# Nanobody swaps against a bacterial GIY-YIG nuclease family protein

Target, a bacterial GIY-YIG nuclease family protein: MNIIFDEHEFSLPTRIAEWEPPKKPGLYVILKADLSSSPIPLKPIYFGQTRNFAERGFLKSHENYKYWVKEAGSEDSIFIAIYIMLGSIEEERKTMEDDLIAKYRPVCN

Starting nanobody, numbered sequentially along the chain: QVQLVESGGGLVQAGGSLRLSCAASGSTGTPLIMGWYRQAPGKQRELVAAISKDGNTRYADSVKGRFTLSRDNAKNTVYLQMNSLKPEDTAVYYCNVLDYMFYWGQGTQVTVSS

Modelled complex:
């Protein structure tokens, strides 16, 4: 079952350590395990955007990575889901990112 | 590759019991969350019961006191004991494992007749 934010269908969540980044632009959501969350037991803690998910230094070199680890409890507890936006420009991705942040108010943004 | 196989569903009279099993094949390690969800016709999939790796449990209010989640680590299997079944418990029950990846079972039908 894919995960939906603001009627947009993101990929199946994958643990960051096991995730293979595509060479594509889009949005991403960082999630932690949460028994109270529905329809699946994952809670968004950060939304971001990128021109290329496969850029060197993405995620683990991200300035907020240590805060994601603290919020999730360990590196092994951090998940990512993505929404690919082929042909998008940065302004489009940032607009959608801002909308998601405003709607879901993730703790690490 | 991890695969989840549910079993133990079926037809049962109201007030009866069933025990669902979910066997994980492959390497799942120590799952962060294991649980059961259900989906009745025309309704959204909903949580039934879940347990974290820290031993914390959560049950849907509608099943508290009637359903018990347990696990057998030697068999990499979780069980849902369902007692005092009601017609509104009729649904397809899906095993869920949140490990290094997110996994769903294929579902097992539970039908409770009055």
């Amino acid at each position: 079952m894919n995960i939906i934010f603001d009627e947009h269908e993101f990929s199946l969540p994958t643990r960051i350590a096991e995730w293979e980044p595509p060479k594509k632009p889009g949005l991403y959501v960082i999630l932690k395990a949460d028994l109270s969350s529905s329809p699946i037991p994952l809670k968004p803690i950060y939304f971001g955007q990128t021109r290329n998910f496969a850029e060197r230094g993405f995620l683990k070199s991200h300035e907020n990575y240590k805060y994601w680890v603290k919020e999730a409890g360990s590196e092994d507890s951090i998940f990512i889901a993505i929404y690919i936006m082929l042909g998008s420009i940065e302004e489009e991705r940032k607009t959608m990112e801002d909308d998601l942040i405003a709607k879901y108010r993730p703790v690490c943004n | 590759q991890v695969q989840l196989v549910e079993s133990g569903g079926g037809l049962v009279q109201a007030g009866g019991s069933l025990r669902l099993s979910c066997a994980a094949s492959g390497s799942t390690g120590t799952p962060l969350i294991m649980g059961w969800y259900r989906q009745a016709p025309g309704k959204q999939r909903e949580l039934v019961a879940a347990i974290s790796k820290d031993g914390n449990t959560r049950y849907a209010d509608s099943v508290k006191g009637r359903f018990t989640l347990s696990r057998d680590n030697a068999k990499n299997t979780v069980y849902l004991q369902m007692n005092s079944l009601k017609p509104e418990d009729t649904a397809v029950y899906y095993c869920n494992v949140l490990d290094y990846m997110f996994y769903w079972g294929q579902g097992t039908q539970v039908t409770v007749s009055s």

All structures and binding effects described here were computed rather than measured.

## Binder loops near target Phe79 and Pro13

The first trial swapped binder Leu98 to Tyr in CDR3, which was predicted to weaken binding. Leucine had rested against target Ala33, Leu42 and Phe79, whereas the tyrosine variant could not be placed reliably on the target. This nonpolar patch may lack room for a larger ring with a polar tip. The starting design remained the parent.

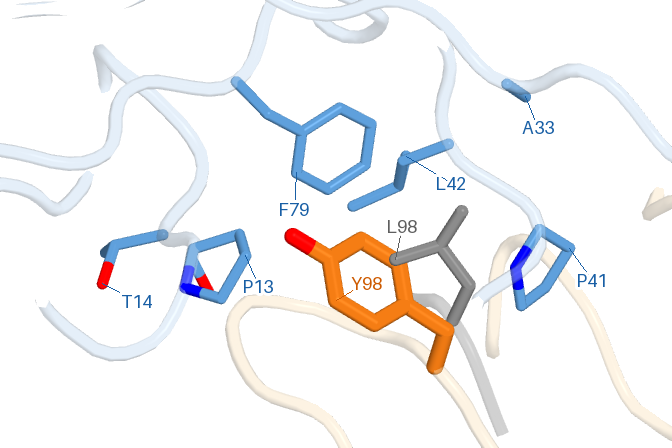
Binder Leu98 to Tyr near target Ala33, Leu42 and Phe79, with the old side chain gray, the new one orange and target residues blue. The close-ups each come from a single predicted structure, whose polar contacts are dashed; the text follows the consensus of the predictions, so the two can differ.

With binder Leu32 to Ile in CDR1, computed binding went up. Isoleucine kept leucine's contact with target Phe79 and also reached Ser77, perhaps because its earlier branch point suited that surface. Elsewhere, binder Arg58 gained hydrogen bonds to the backbone of target Leu35 and Ser37, binder Tyr37 traded target Pro39 and Ile40 for Met1, and binder Ser52 lost target Leu35. The benefit may therefore not have been purely local. This design became the parent.

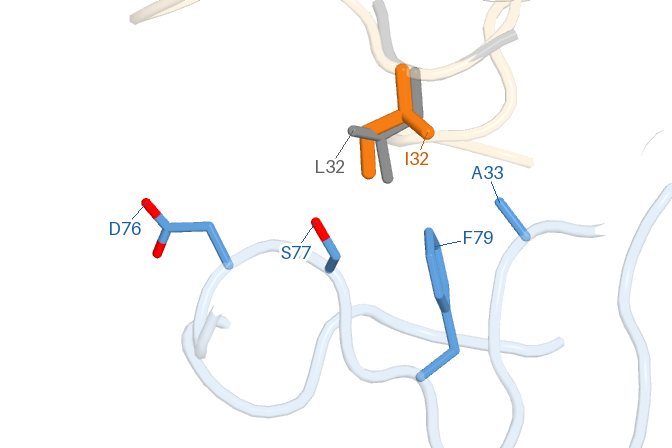
Binder Leu32 to Ile beside target Ser77 and Phe79.

Swapping binder Phe102 to Pro in CDR3 was predicted to be advantageous. In the parent, the phenyl ring only grazed target Leu12 and Thr14, while proline settled against Pro13. Its compact ring may have fitted better and stiffened the loop, outweighing a lost hydrogen bond from binder Tyr100 to target Glu18. Pro102 was carried forward.

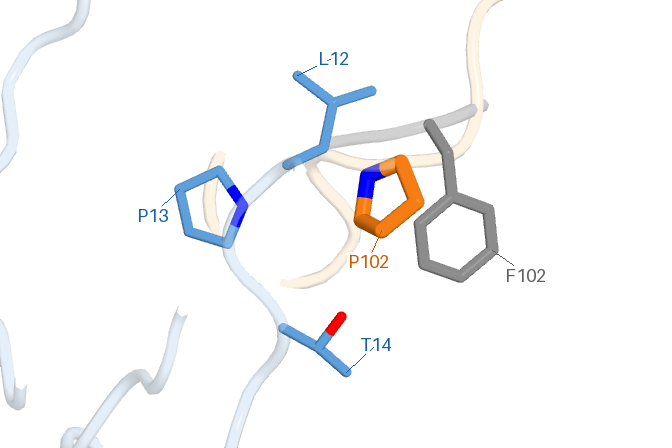
Binder Phe102 to Pro beside target Leu12, Pro13 and Thr14.

## CDR2 and the target loop around Leu35

The next trial combined binder Ala50 to Gly and Arg58 to His, both in CDR2, and computed binding rose sharply. Position 50 only brushed target Leu35 before and after. Histidine kept arginine's contacts with target Leu35 and Ser36 but gave up its hydrogen bonds to the Leu35 backbone and Ser38. In the framework, binder Tyr37 gained contact with target Pro41, and binder Leu47 formed a backbone hydrogen bond to target Ser38. The smaller residues may have let the target loop sit closer, though neither swap could be credited alone. Both entered the parent.

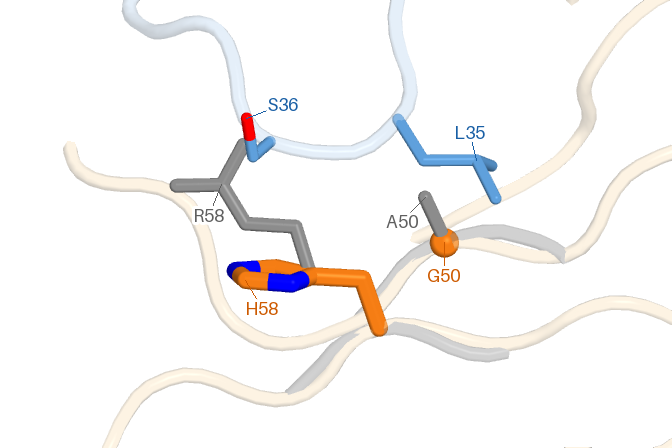
Binder Ala50 to Gly and Arg58 to His near target Leu35 and Ser36, with the old binder laid onto the new pose.

Binder Gly50 to Leu was predicted to be severely damaging. Leucine made fuller contact with target Leu35 than glycine had, but the bond from binder Leu47 to target Ser38 disappeared. So did the contacts of binder Ile33 with target Asp34 and binder Met101 with target Thr14. The added bulk probably displaced the target loop, and Gly50 stayed.

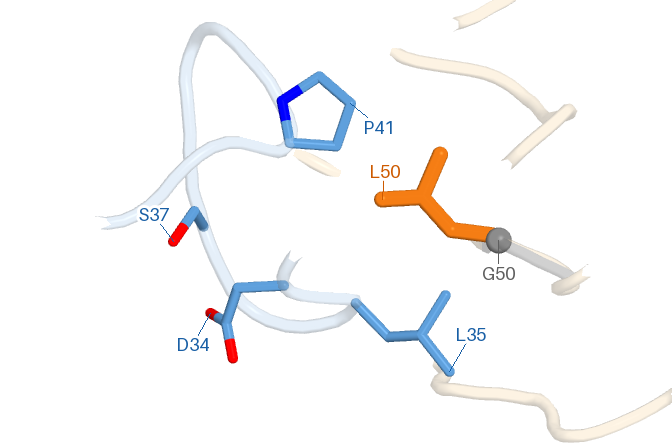
Binder Gly50 to Leu among target Asp34, Leu35, Ser37 and Pro41.

Computed binding hardly moved with binder Thr57 to Pro, also in CDR2. Threonine had skimmed target Leu35, and proline had no lasting contact, suggesting a peripheral position. Binder Ser52 and Met101 lost their contacts with target Leu35 and Thr14, respectively, at no evident cost. The parent was unchanged.

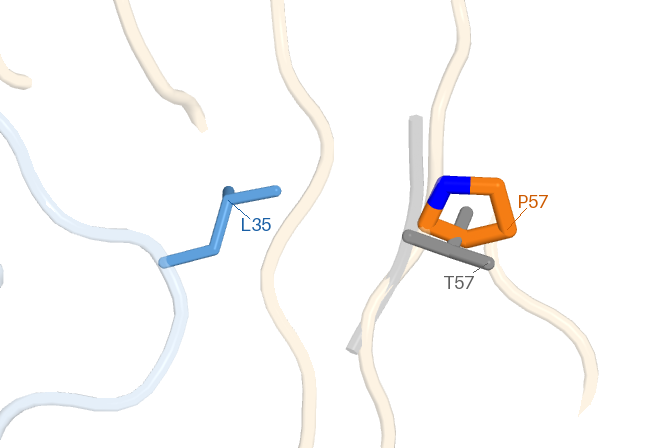
Binder Thr57 to Pro near target Leu35.

## CDR3 and CDR2 around target Arg15, Leu35 and Pro41

Together, binder Asp99 to Trp and Tyr100 to Asp in CDR3 were predicted to be tolerated. Tryptophan, like the aspartate it replaced, lay only lightly against target Arg15 and Phe79. Asp100 lost tyrosine's packing against Arg15 but still met Glu18 and kept the backbone-to-backbone hydrogen bond with Arg15, which requires no particular side chain. Binder Arg45 gained a backbone hydrogen bond to target Ser38, while binder Met101 lost target Thr14. Opposing effects could have cancelled, and neither swap was kept.

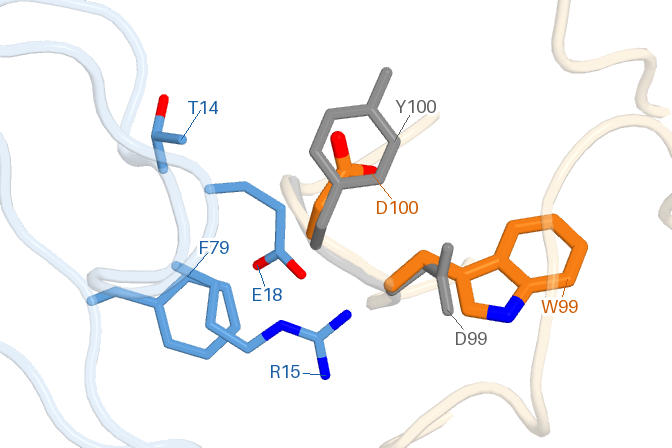
Binder Asp99 to Trp and Tyr100 to Asp near target Thr14, Arg15, Glu18 and Phe79.

Binder Asn56 to Asp in CDR2 left computed binding about level. Both side chains made only glancing contact with target Leu35, so the new charge probably stayed in water. The contact of binder Met101 with target Thr14 again dropped out. Asn56 was retained.

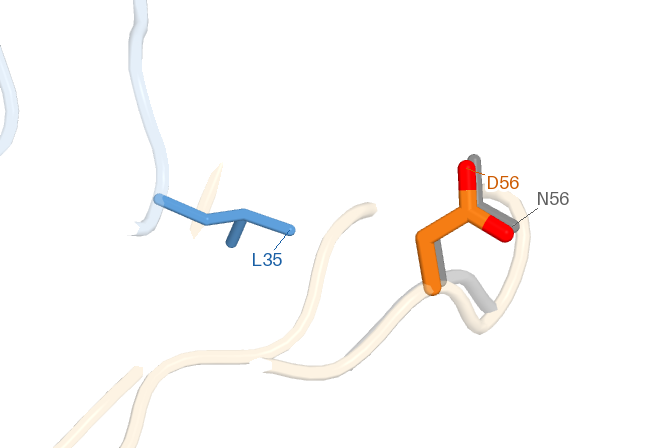
Binder Asn56 to Asp near target Leu35.

The same swap in CDR3, binder Asn96 to Asp, was predicted to weaken binding greatly. Asparagine had lain against target Pro41, and with aspartate the complex had no dependable arrangement. The two are almost the same size, so a likely cause was the cost of burying a charge beside a nonpolar ring. The parent kept Asn96.

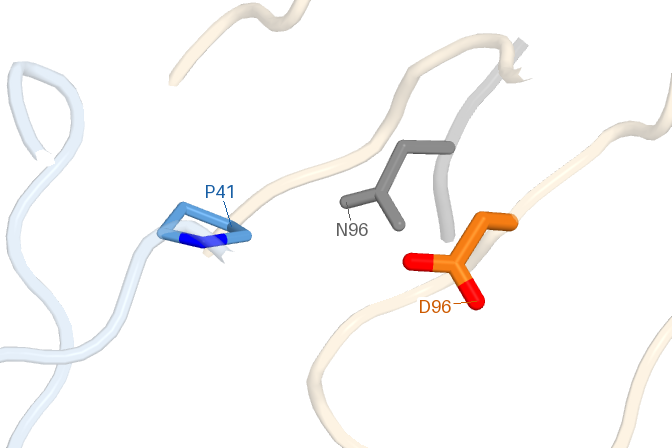
Binder Asn96 to Asp beside target Pro41.

Binder Thr57 to Ala in CDR2 made no clear difference to predicted binding. Like proline, alanine gave up the faint contact with target Leu35, again suggesting that this side chain contributed little. A new backbone hydrogen bond between binder Asp99 and target Arg15 brought no net gain, and the swap was dropped.

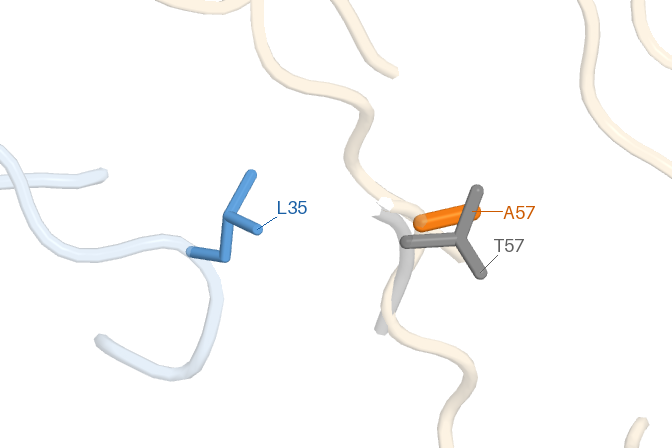
Binder Thr57 to Ala near target Leu35.

Computed binding fell steeply with binder Leu98 to Asp in CDR3. The parent's leucine nestled among target Ala33, Pro41, Leu42 and Phe79, but the variant's placement was too uncertain to read contacts from. Aspartate would offer this greasy patch a charge and less nonpolar surface. Taken with the tyrosine trial, this suggested a need for a medium-sized hydrophobic residue, and Leu98 stayed.

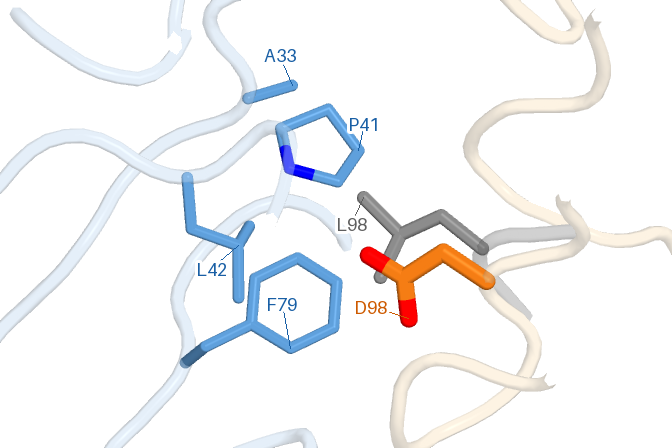
Binder Leu98 to Asp among target Ala33, Pro41, Leu42 and Phe79.

## Binder positions facing target Leu35 and Pro41

Binder Ile33 to Leu in CDR1 was predicted to be damaging. Both isomers touched target Ala33, Asp34, Leu35 and Pro41, so the local contacts did not explain the result. Binder Asp99 gained a salt bridge with target Arg15, while binder Ser52 lost target Leu35 and binder Met101 lost target Thr14. The different branching may have shifted the fit. Ile33 was kept.

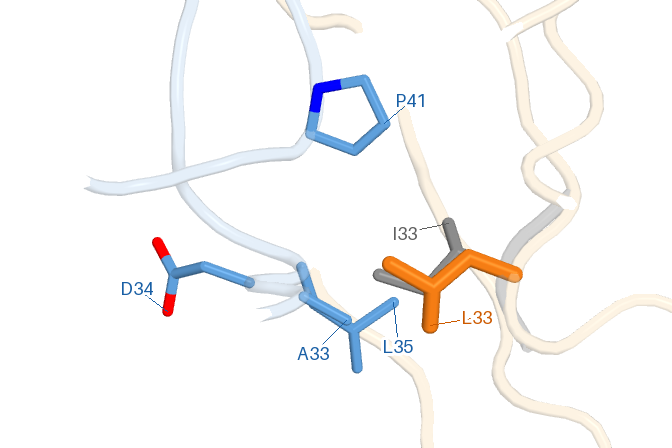
Binder Ile33 to Leu among target Ala33, Asp34, Leu35 and Pro41.

A large drop in computed binding followed binder Ile33 to Trp. No trustworthy binding mode emerged to replace isoleucine's seat among target Ala33, Asp34, Leu35 and Pro41. The indole ring was probably too big for that space, and the parent stood.

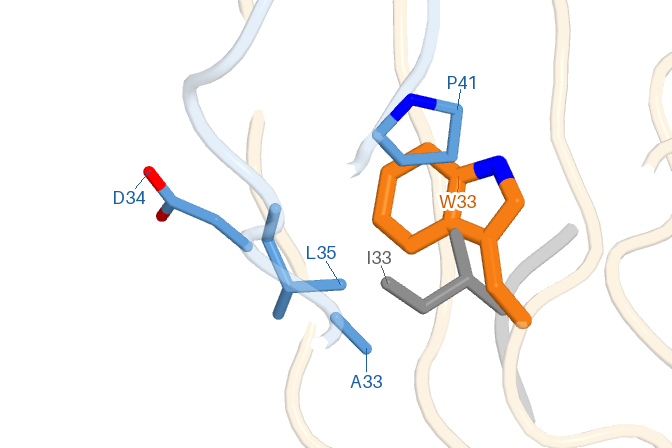
Binder Ile33 to Trp among target Ala33, Asp34, Leu35 and Pro41.

Pairing binder Gly50 to Ala with Ser52 to Thr in CDR2 was predicted to weaken binding substantially. Alanine pressed more fully against target Leu35 than glycine had, and threonine kept serine's contact with it. Binder Tyr37 lost target Pro41, although the salt bridge from binder Asp99 to target Arg15 appeared. Crowding by the added methyl groups would agree with the Leu50 result, but the swaps were not tested separately. Neither was adopted.

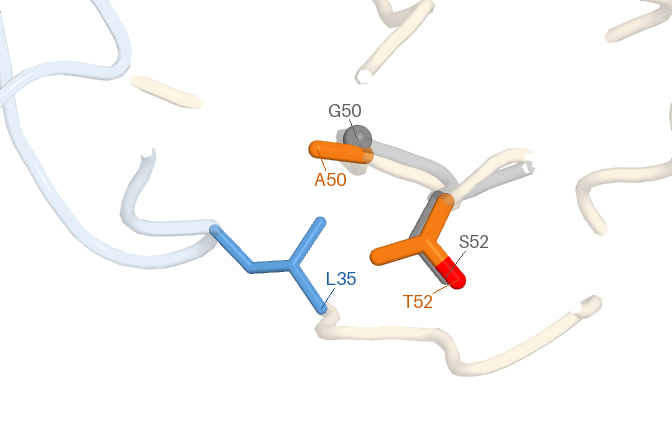
Binder Gly50 to Ala and Ser52 to Thr beside target Leu35.

For binder Ile33 to Thr in CDR1, computed binding went down a long way. Isoleucine's contacts with target Ala33, Asp34, Leu35 and Pro41 gave way to an unresolved placement. Threonine branches like isoleucine but is smaller and polar, so the site appeared to need size, shape and hydrophobicity together. Ile33 remained.

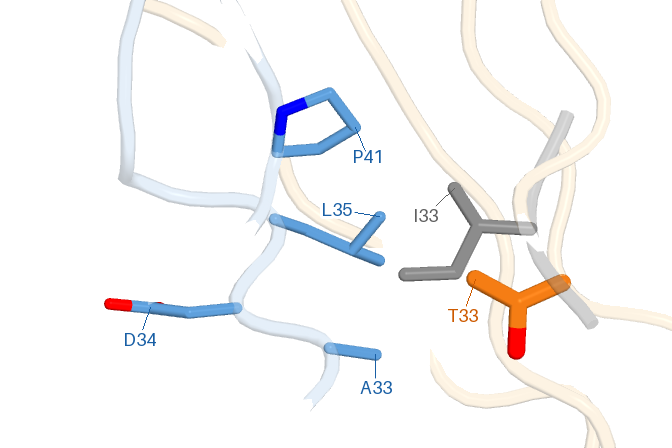
Binder Ile33 to Thr among target Ala33, Asp34, Leu35 and Pro41.

Swapping binder Asn96 to Met in CDR3 lowered computed binding. Methionine still met target Pro41, and binder Asp99 formed its salt bridge with target Arg15. However, binder Ile33 lost target Asp34 and binder Pro102 lost target Pro13. The longer side chain may have nudged the surfaces apart. Alongside the aspartate result, this pointed to a compact, neutral residue, and Asn96 was kept.

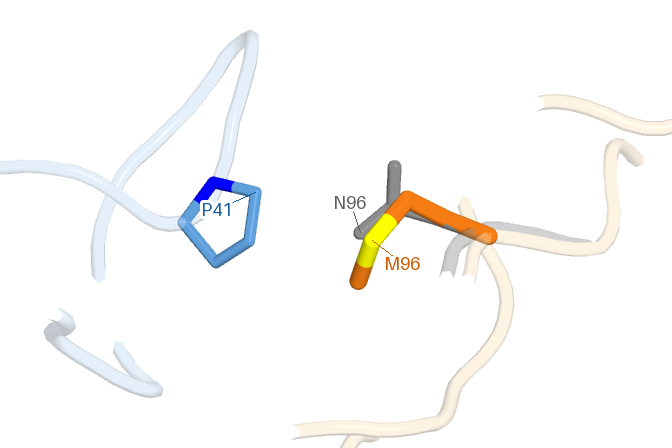
Binder Asn96 to Met beside target Pro41.

## The assembled interface

The best design carried Leu32 to Ile, Ala50 to Gly, Arg58 to His and Phe102 to Pro. It was predicted to bind far better than the start, through a confidently modelled interface.

Final nanobody: QVQLVESGGGLVQAGGSLRLSCAASGSTGTPIIMGWYRQAPGKQRELVAGISKDGNTHYADSVKGRFTLSRDNAKNTVYLQMNSLKPEDTAVYYCNVLDYMPYWGQGTQVTVSS

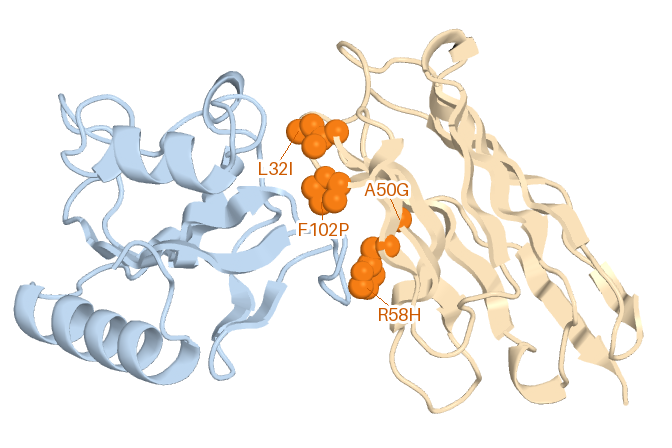
The whole final complex, with the target pale blue, the binder pale orange and side chains that differ from the start as orange spheres.

The predictions favored a close, largely nonpolar fit around target Ala33, Leu35, Pro41, Leu42 and Phe79. On the binder, that meant isoleucine at 32 and 33, leucine at 98 and compact, neutral asparagine at 96, with proline at 102 against target Pro13. Beside target Leu35, they favored Gly50 together with His58 and Ser52. Binder framework residues Tyr37, Leu47 and Trp104 also covered the target's Ser36 to Pro41 loop, and the backbone of binder residue 100 bonded to target Arg15, though these contacts were not tested individually.

Binder positions 56 and 57 accepted the swaps tried, as did 99 and 100 as a pair. The predictions disfavored negative charge at 96 or 98, larger side chains at 33, 50, 96 or 98, and even similar-looking replacements for Ile33. An added salt bridge to target Arg15 did not make up for those swaps it accompanied.